# Side-chain changes in a nanobody against a DUF6898 protein

The target was a DUF6898 domain-containing protein from Alphaproteobacteria.

Target sequence: MRRHKDVHLHEVLFEFRRVGNAVKVCAIDPVTRLEITMVAPISADREAMIRLAKRKLSYVINKKMKEKMAPE

Starting nanobody, numbered sequentially along the chain: QLQLVESGGGLVQPGGSLRLSCEASGFTFTDLHFGWYRQAPGKQRELVAFITTDGATYYADSVKGRFTISRDNAKNTVYLQMNSLRPEDTAIYYCAADEPRSPDKRLYWGKGTPVTVSS

Co-folded model of the target and the binder:
């Protein structure tokens, strides 16, 4: 069992765009404006794709926060 | 050049309503996400509402149920309907455009429109 911490993603916005036999899934955190894009088959389970996209986004957000320790 | 022009701010009593408009010109409006941000004196600028290219919306907890963001792609305009206004909503309100496909991820800002809620 894998545990993901996405408690900081209180409200993530999603866009789904069909491109042929694939779906482009975009997940956006409106506060940080950080986002990820992933591509899945049109037959993919939507709830699984949402969970995966949230986990990818959480990773990106956490990584950016660690890298921005000092102001520029 | 992307240009954002806000309007609709002003002085209003508590419990009142205002509708802010943000007219965008320049690049392709439908490719942009938009946000309304606000900044009160001595405070940091905060996100109030956000709308994606597909029309999905986000609201800060402090304004949920009172504020509504919308977009009209035919008029290249973003709106913020503000109802049940409170003195703590007093701020300069800024429209901002987010171009998600841009390599530099630059956020484009309007000049702001002041809103004062006072009894």
């Amino acid at each position: 069992m894998r545990r993901h911490k996405d408690v900081h993603l209180h409200e993530v916005l999603f866009e789904f765009r069909r491109v042929g036999n694939a779906v482009k899934v975009c997940a956006i955190d409106p506060v940080t404006r950080l986002e990820i894009t992933m591509v899945a088959p049109i037959s993919a389970d939507r709830e699984a794709m949402i969970r995966l996209a949230k986990r990818k986004l959480s990773y990106v957000i956490n990584k950016k926060m660690k890298e921005k320790m000092a102001p520029e | 050049q992307l240009q954002l022009v806000e309007s609709g701010g002003g002085l209003v009593q508590p419990g009142g309503s205002l509708r802010l408009s943000c007219e965008a010109s320049g690049f392709t409006f439908t490719d942009l996400h938009f946000g309304w941000y606000r900044q009160a004196p001595g405070k940091q600028r905060e996100l109030v509402a956000f709308i994606t290219t597909d029309g999905a919306t986000y609201y800060a907890d402090s304004v949920k149920g009172r504020f509504t963001i919308s977009r009209d792609n035919a008029k290249n305009t973003v709106y913020l309907q503000m109802n049940s206004l409170r003195p703590e909503d007093t701020a300069i309100y800024y429209c901002a455009a987010d171009e998600p496909r841009s390599p530099d991820k630059r956020l484009y800002w309007g000049k702001g429109t002041p809103v004062t809620v006072s009894s």

All structures and changes in binding described here were computational predictions, and none was checked by experiment.

## CDR2 aromatics and the residues around target R33

The first binder mutation, Y58F, had essentially no predicted effect on binding. In CDR2, Y58 lay against target E11, L13, P30 and V31, and phenylalanine kept all those contacts, suggesting that the hydroxyl added little. The starting design remained the template, meaning the best design so far and the parent of the next mutant.

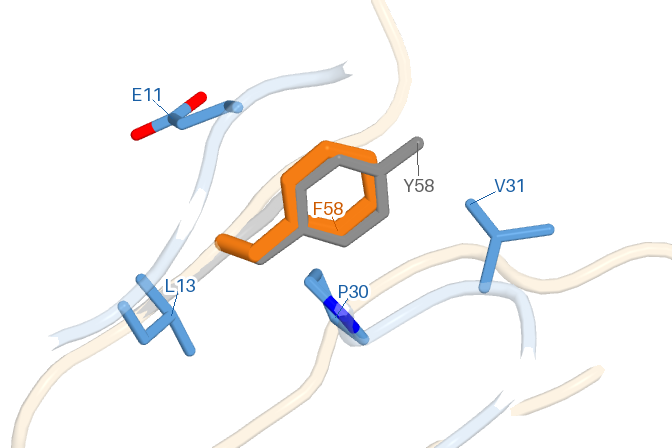
Y58F, with the old side chain in gray, the new one in orange, and target E11, L13, P30 and V31 in blue. In every panel, a dashed line is a polar contact in that particular model; the description keeps to bonds found in a majority of the models.

For F50W, also in CDR2, predicted binding was lower than the template's. F50 had rested on target L13, P30 and R33, whereas the mutant could not be placed reliably on the target. The larger indole may have been too bulky for that space, and F50 stayed.

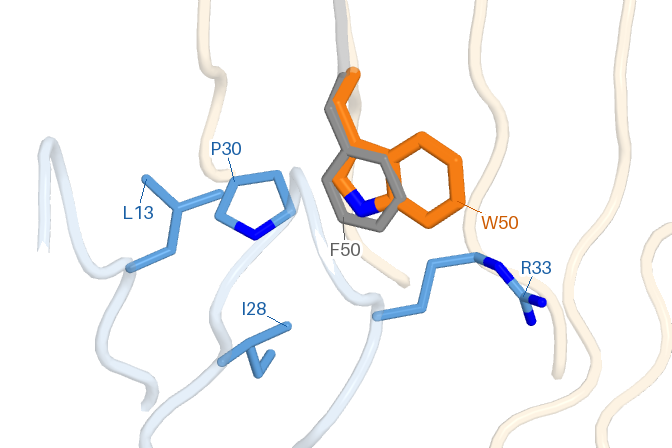
F50W beside target L13, I28, P30 and R33.

Introduced into CDR3, L107A impaired modelled binding. L107 had leaned on target R33, and with alanine the binding geometry became uncertain. Arginine has a nonpolar stem that leucine can cover, probably beyond the reach of a lone methyl group. The template kept L107.

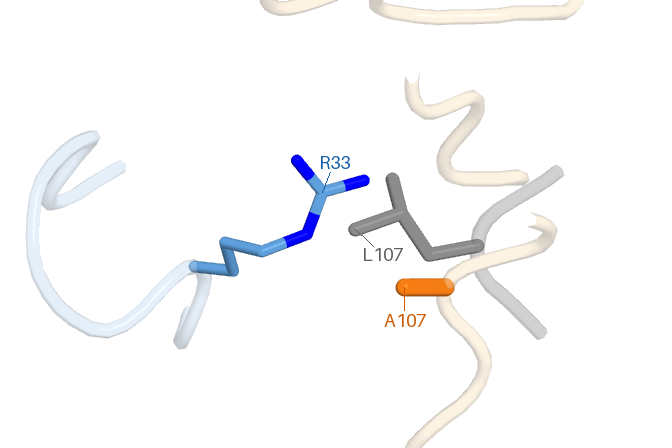
L107A beside target R33.

With D98Q, another CDR3 mutation, the nanobody was predicted to bind more loosely. D98 had packed against target R33 and formed a salt bridge with it, while lying near the like-charged target E35. Glutamine removed the charge and lengthened a side chain that remained polar. Without a dependable mutant complex, it was unclear which difference mattered, and the mutation was dropped.

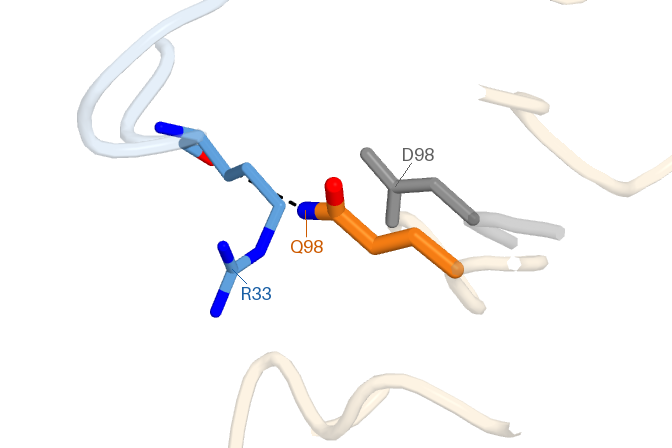
D98Q beside target R33.

Following F50I, the target was expected to be bound far worse than by the template. No convincing arrangement emerged for this mutant. A compact, branched side chain probably could not replace the flat ring that had spanned target L13, P30 and R33.

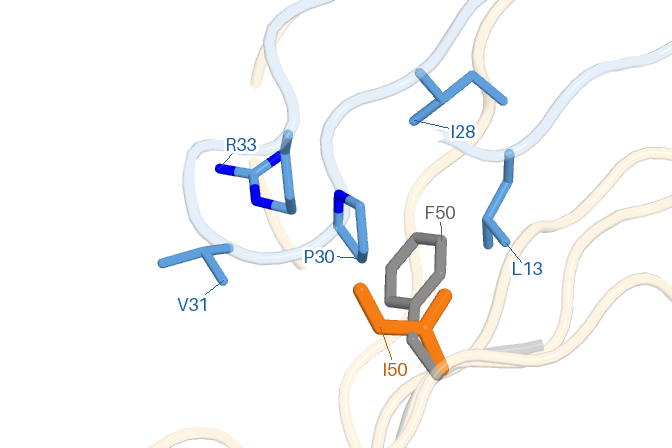
F50I laid onto the template's pose, with target L13, I28, P30, V31 and R33.

## CDR2 and CDR3 along the target's strands

According to the model, A56N in CDR2 probably left recognition intact. A56 had touched the side chain of target L13, while asparagine instead hydrogen-bonded to the backbone of target F14. Binder D98 also lost its close approach to target E35. These exchanges brought no clear gain, so the template kept A56.

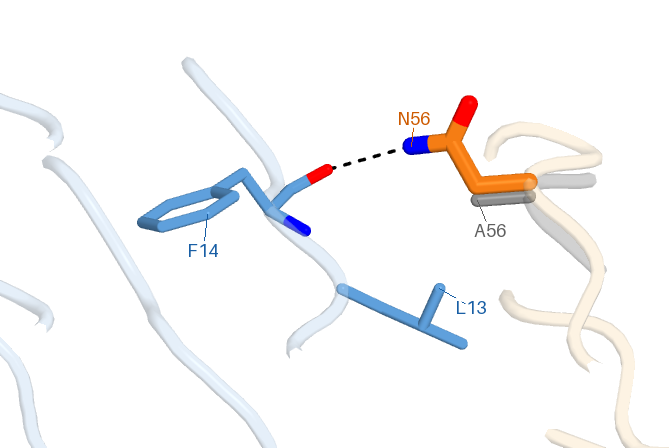
A56N beside target L13 and F14.

The computed effect of K105F on binding was strongly unfavorable. In CDR3, K105 had formed a salt bridge with target E35 and a hydrogen bond to the backbone of target R33, despite that arginine's nearby positive charge. A phenyl ring can supply neither interaction, which may explain why the mutant had no well-defined placement.

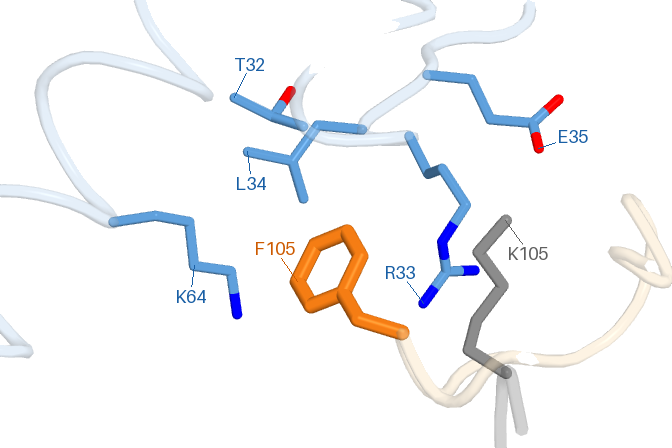
K105F laid onto the template's pose, near target T32, R33, L34 and E35.

For K105G, predicted binding was lower, though the loss was smaller than with phenylalanine. Glycine also gave up lysine's links to target R33 and E35, and the complex was again uncertain. Together, the two mutants suggested that lysine's charged tip was useful and that a bulky ring carried an extra cost. K105 stayed.

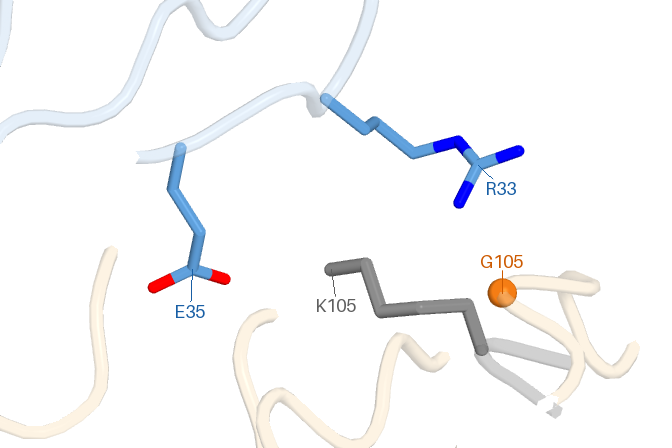
K105G beside target R33 and E35.

Placed in CDR2, T52N severely impaired modelled binding. T52 had done two jobs, touching target L13 and hydrogen-bonding to target E15. Asparagine can also donate hydrogen bonds, but it has a different reach and no methyl group. That mismatch was a plausible cause, although the mutant gave no trustworthy structure to inspect.

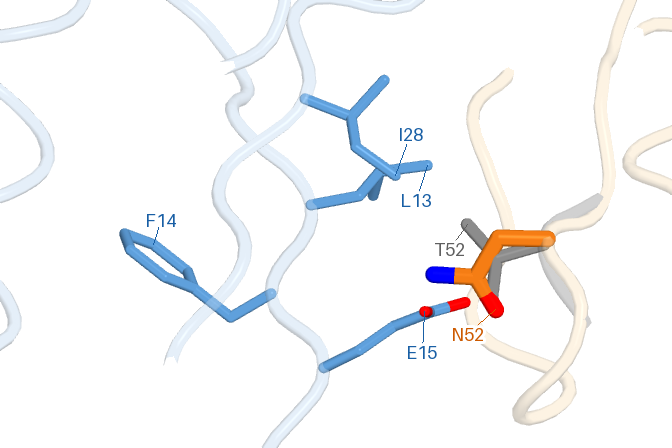
T52N laid onto the template's pose, with target L13, F14, E15 and I28.

## The CDR2 face

With F50L, the nanobody was predicted to bind far more loosely, and its position on the target was unresolved. Leucine did no better than isoleucine at replacing the ring against target L13, P30 and R33. Since tryptophan had cost less than either, the site appeared to prefer an aromatic face, ideally of phenylalanine's size.

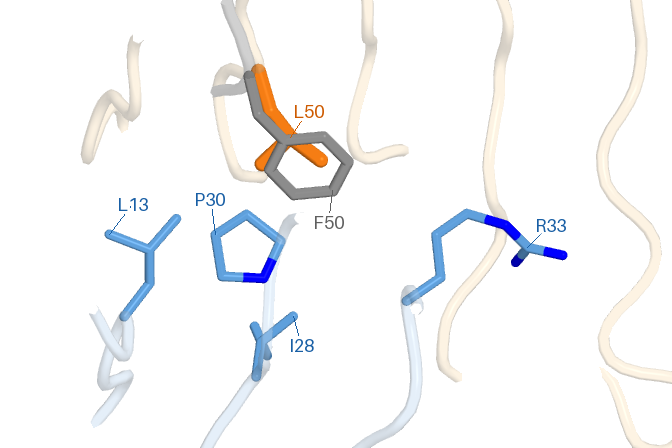
F50L beside target L13, I28, P30 and R33.

After Y58N, binding was expected to be far worse than the template's. The tyrosine had covered target E11, L13, P30 and V31, a largely nonpolar patch, and the mutant found no reliable fit. A short polar amide was probably a poor cover for that surface. The starting design was still the template.

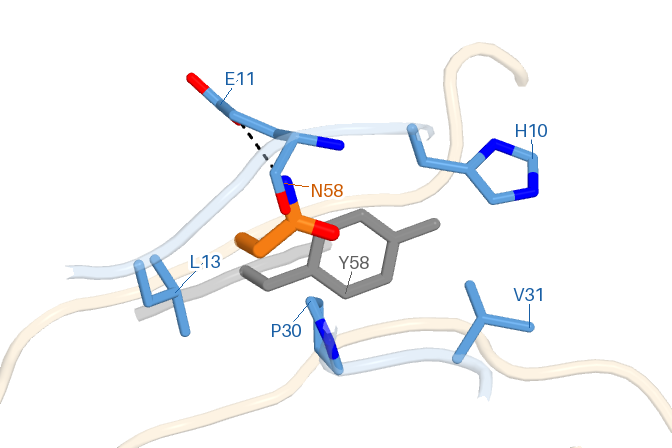
Y58N beside target H10, E11, L13, P30 and V31.

By the model's account, D54L probably enhanced recognition. D54 had held its negative charge close to target E15. Leucine kept the packing and backbone hydrogen bond with that glutamate and added packing on target R17. Meanwhile, binder H33 in CDR1 left target I28 and hydrogen-bonded to target E35. Relief of repulsion and wider packing may both have helped, and this mutant became the template.

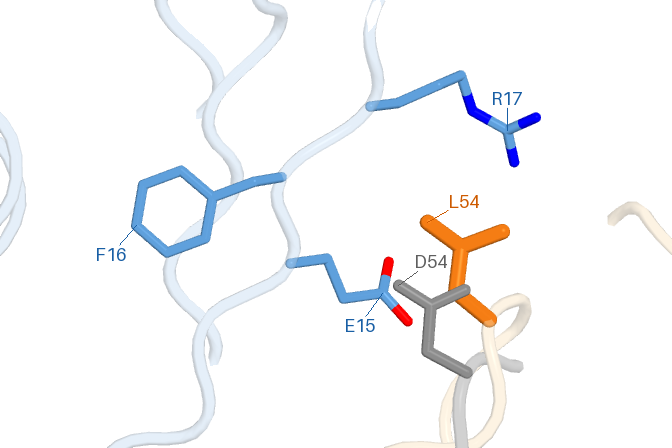
D54L beside target E15, F16 and R17.

The predicted effect of T52F on the new template's binding was strongly unfavorable. T52 had contacted target L13 and E15, hydrogen-bonding to the latter. Phenylalanine lay against target L13 and I28 but lost the glutamate, and binder Y58 lost its contact with target L13. Taken with T52N, this suggested a need for both threonine's small shape and its hydroxyl.

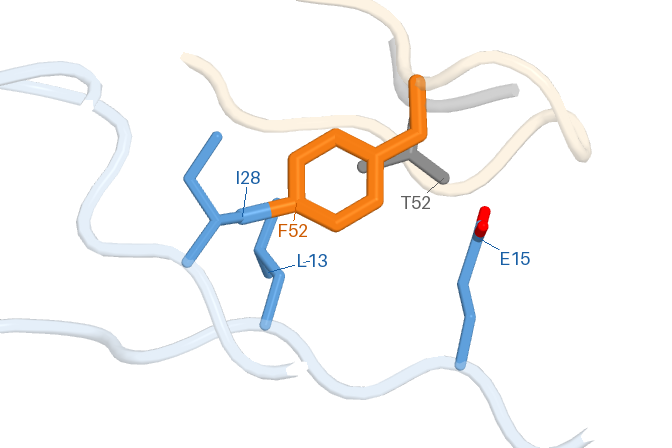
T52F beside target L13, E15 and I28.

For Y58I, computed binding was much lower. In this template Y58 rested on target E11, L13 and P30, but the mutant's contacts could not be assigned with confidence. Hydrophobicity alone seemed insufficient, perhaps because isoleucine branches near the backbone and lacks the ring's reach.

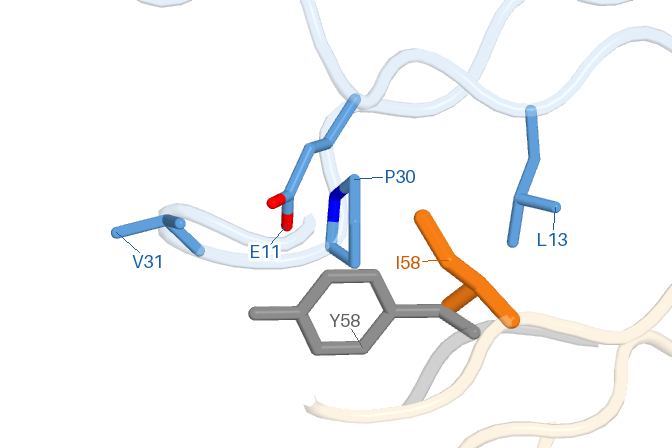
Y58I beside target E11, L13, P30 and V31.

At the same position, Y58M impaired predicted binding, though less severely. Methionine still reached target E11, L13 and P30, and binder T53 gained a hydrogen bond to target R17, so the contacts alone did not explain the loss. A long flexible chain may have imitated the ring only partly. Y58 was retained.

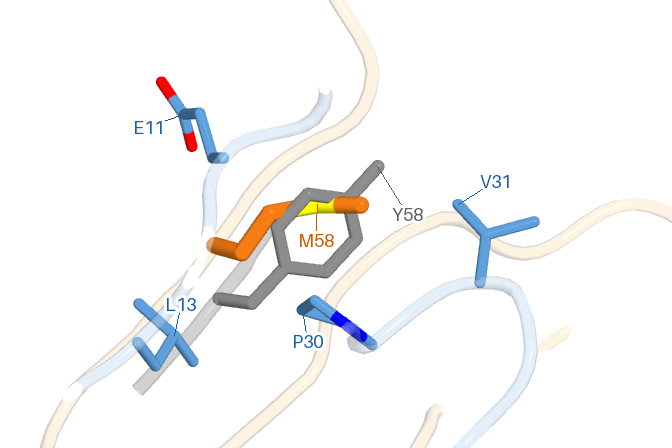
Y58M beside target E11, L13, P30 and V31.

## CDR3 and the edge of CDR2

With D98V, the nanobody was predicted to bind more tightly. Valine still packed on target R33, shedding both the salt bridge and the like-charge approach to target E35. Binder K105 gained packing on target R33, L34 and E35, while binder H33 lost its bond to target E35 and framework L47 lost touch with target V31.

Because glutamine had also removed the charge yet fared worse, valine's compact nonpolar shape probably mattered. D98V joined D54L in the template.

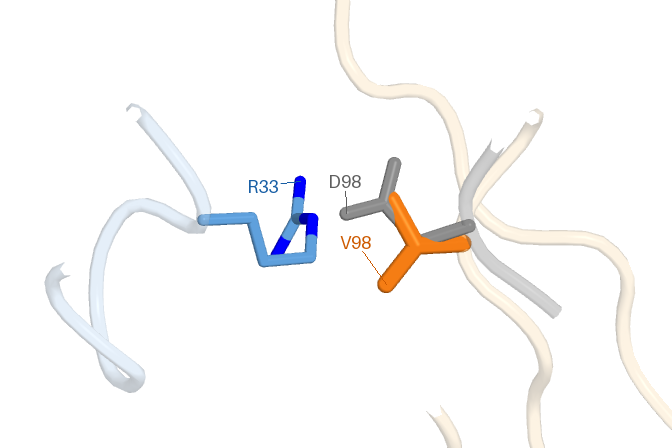
D98V beside target R33.

Following T57I in CDR2, the target was expected to be bound less well than by the template. T57 had only grazed target L13, and isoleucine merely brushed target E11 and L13. Binder L47 regained target V31, while binder K105 stopped packing on target E35. These small shifts offered no clear explanation, and T57 stayed.

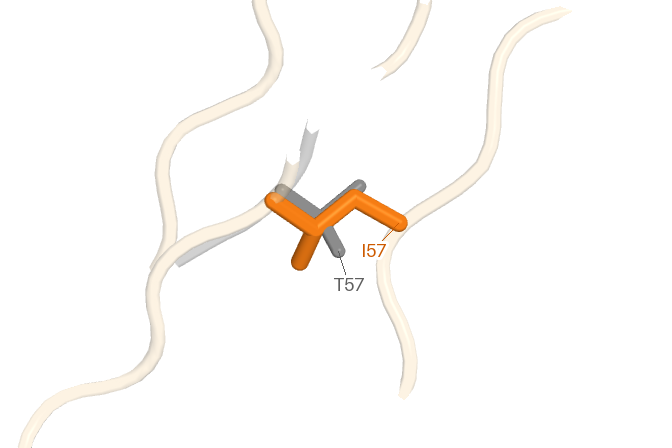
T57I, with no target residue close enough to be drawn.

In the model, P100A in CDR3 probably enhanced recognition. P100 had made no consistent target contact, and alanine only skimmed target E35. However, binder R101 gained a backbone hydrogen bond to that glutamate, and binder H33 recovered its own bond to it. Against this, R101 came near the like-charged target R17, and binder K105 lost its packing on target E35. Removing proline's ring may have let the loop settle differently, and the mutation was kept.

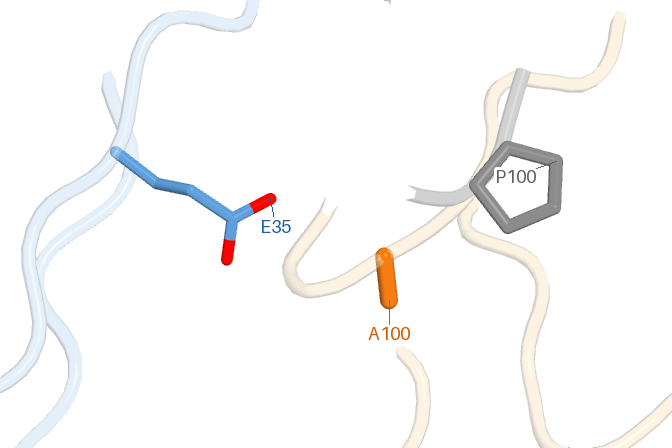
P100A beside target E35, with the previous template laid onto the new pose.

## The whole interface

The best design in the series carried D54L/D98V/P100A. It ranked far above the start in predicted binding, and its interface was modelled with confidence.

Final sequence: QLQLVESGGGLVQPGGSLRLSCEASGFTFTDLHFGWYRQAPGKQRELVAFITTLGATYYADSVKGRFTISRDNAKNTVYLQMNSLRPEDTAIYYCAAVEARSPDKRLYWGKGTPVTVSS

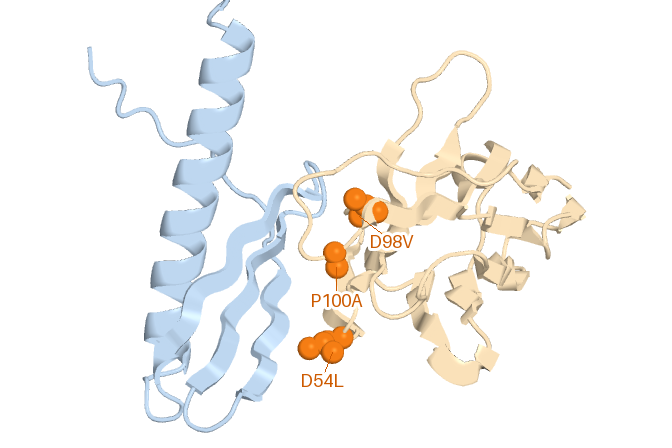
The final complex, with the target in pale blue, the binder in pale orange and the side chains that differ from the start as orange spheres.

Over the target's nonpolar patch around L13 and P30, the predictions favored aromatic binder residues: phenylalanine at 50, and tyrosine or phenylalanine at 58. Near target E15 and R17, they favored the small hydrogen-bonding T52 and leucine over aspartate at 54, with binder T53 adding hydrogen bonds. In the framework, L47 touched target P30 and K64 paired with target E11, though neither was varied.

Along target R33 to E35, the predictions favored nonpolar binder residues V98 and L107 against the arginine, K105 to pair with the glutamate, and alanine over proline at 100. They argued against aliphatic or small polar replacements for the rings, tryptophan at 50, larger side chains at 52, isoleucine at 57, glutamine at 98, and loss of K105 or L107. They also favored keeping acidic side chains away from target E15 and E35, provided the replacement had a shape that suited the site.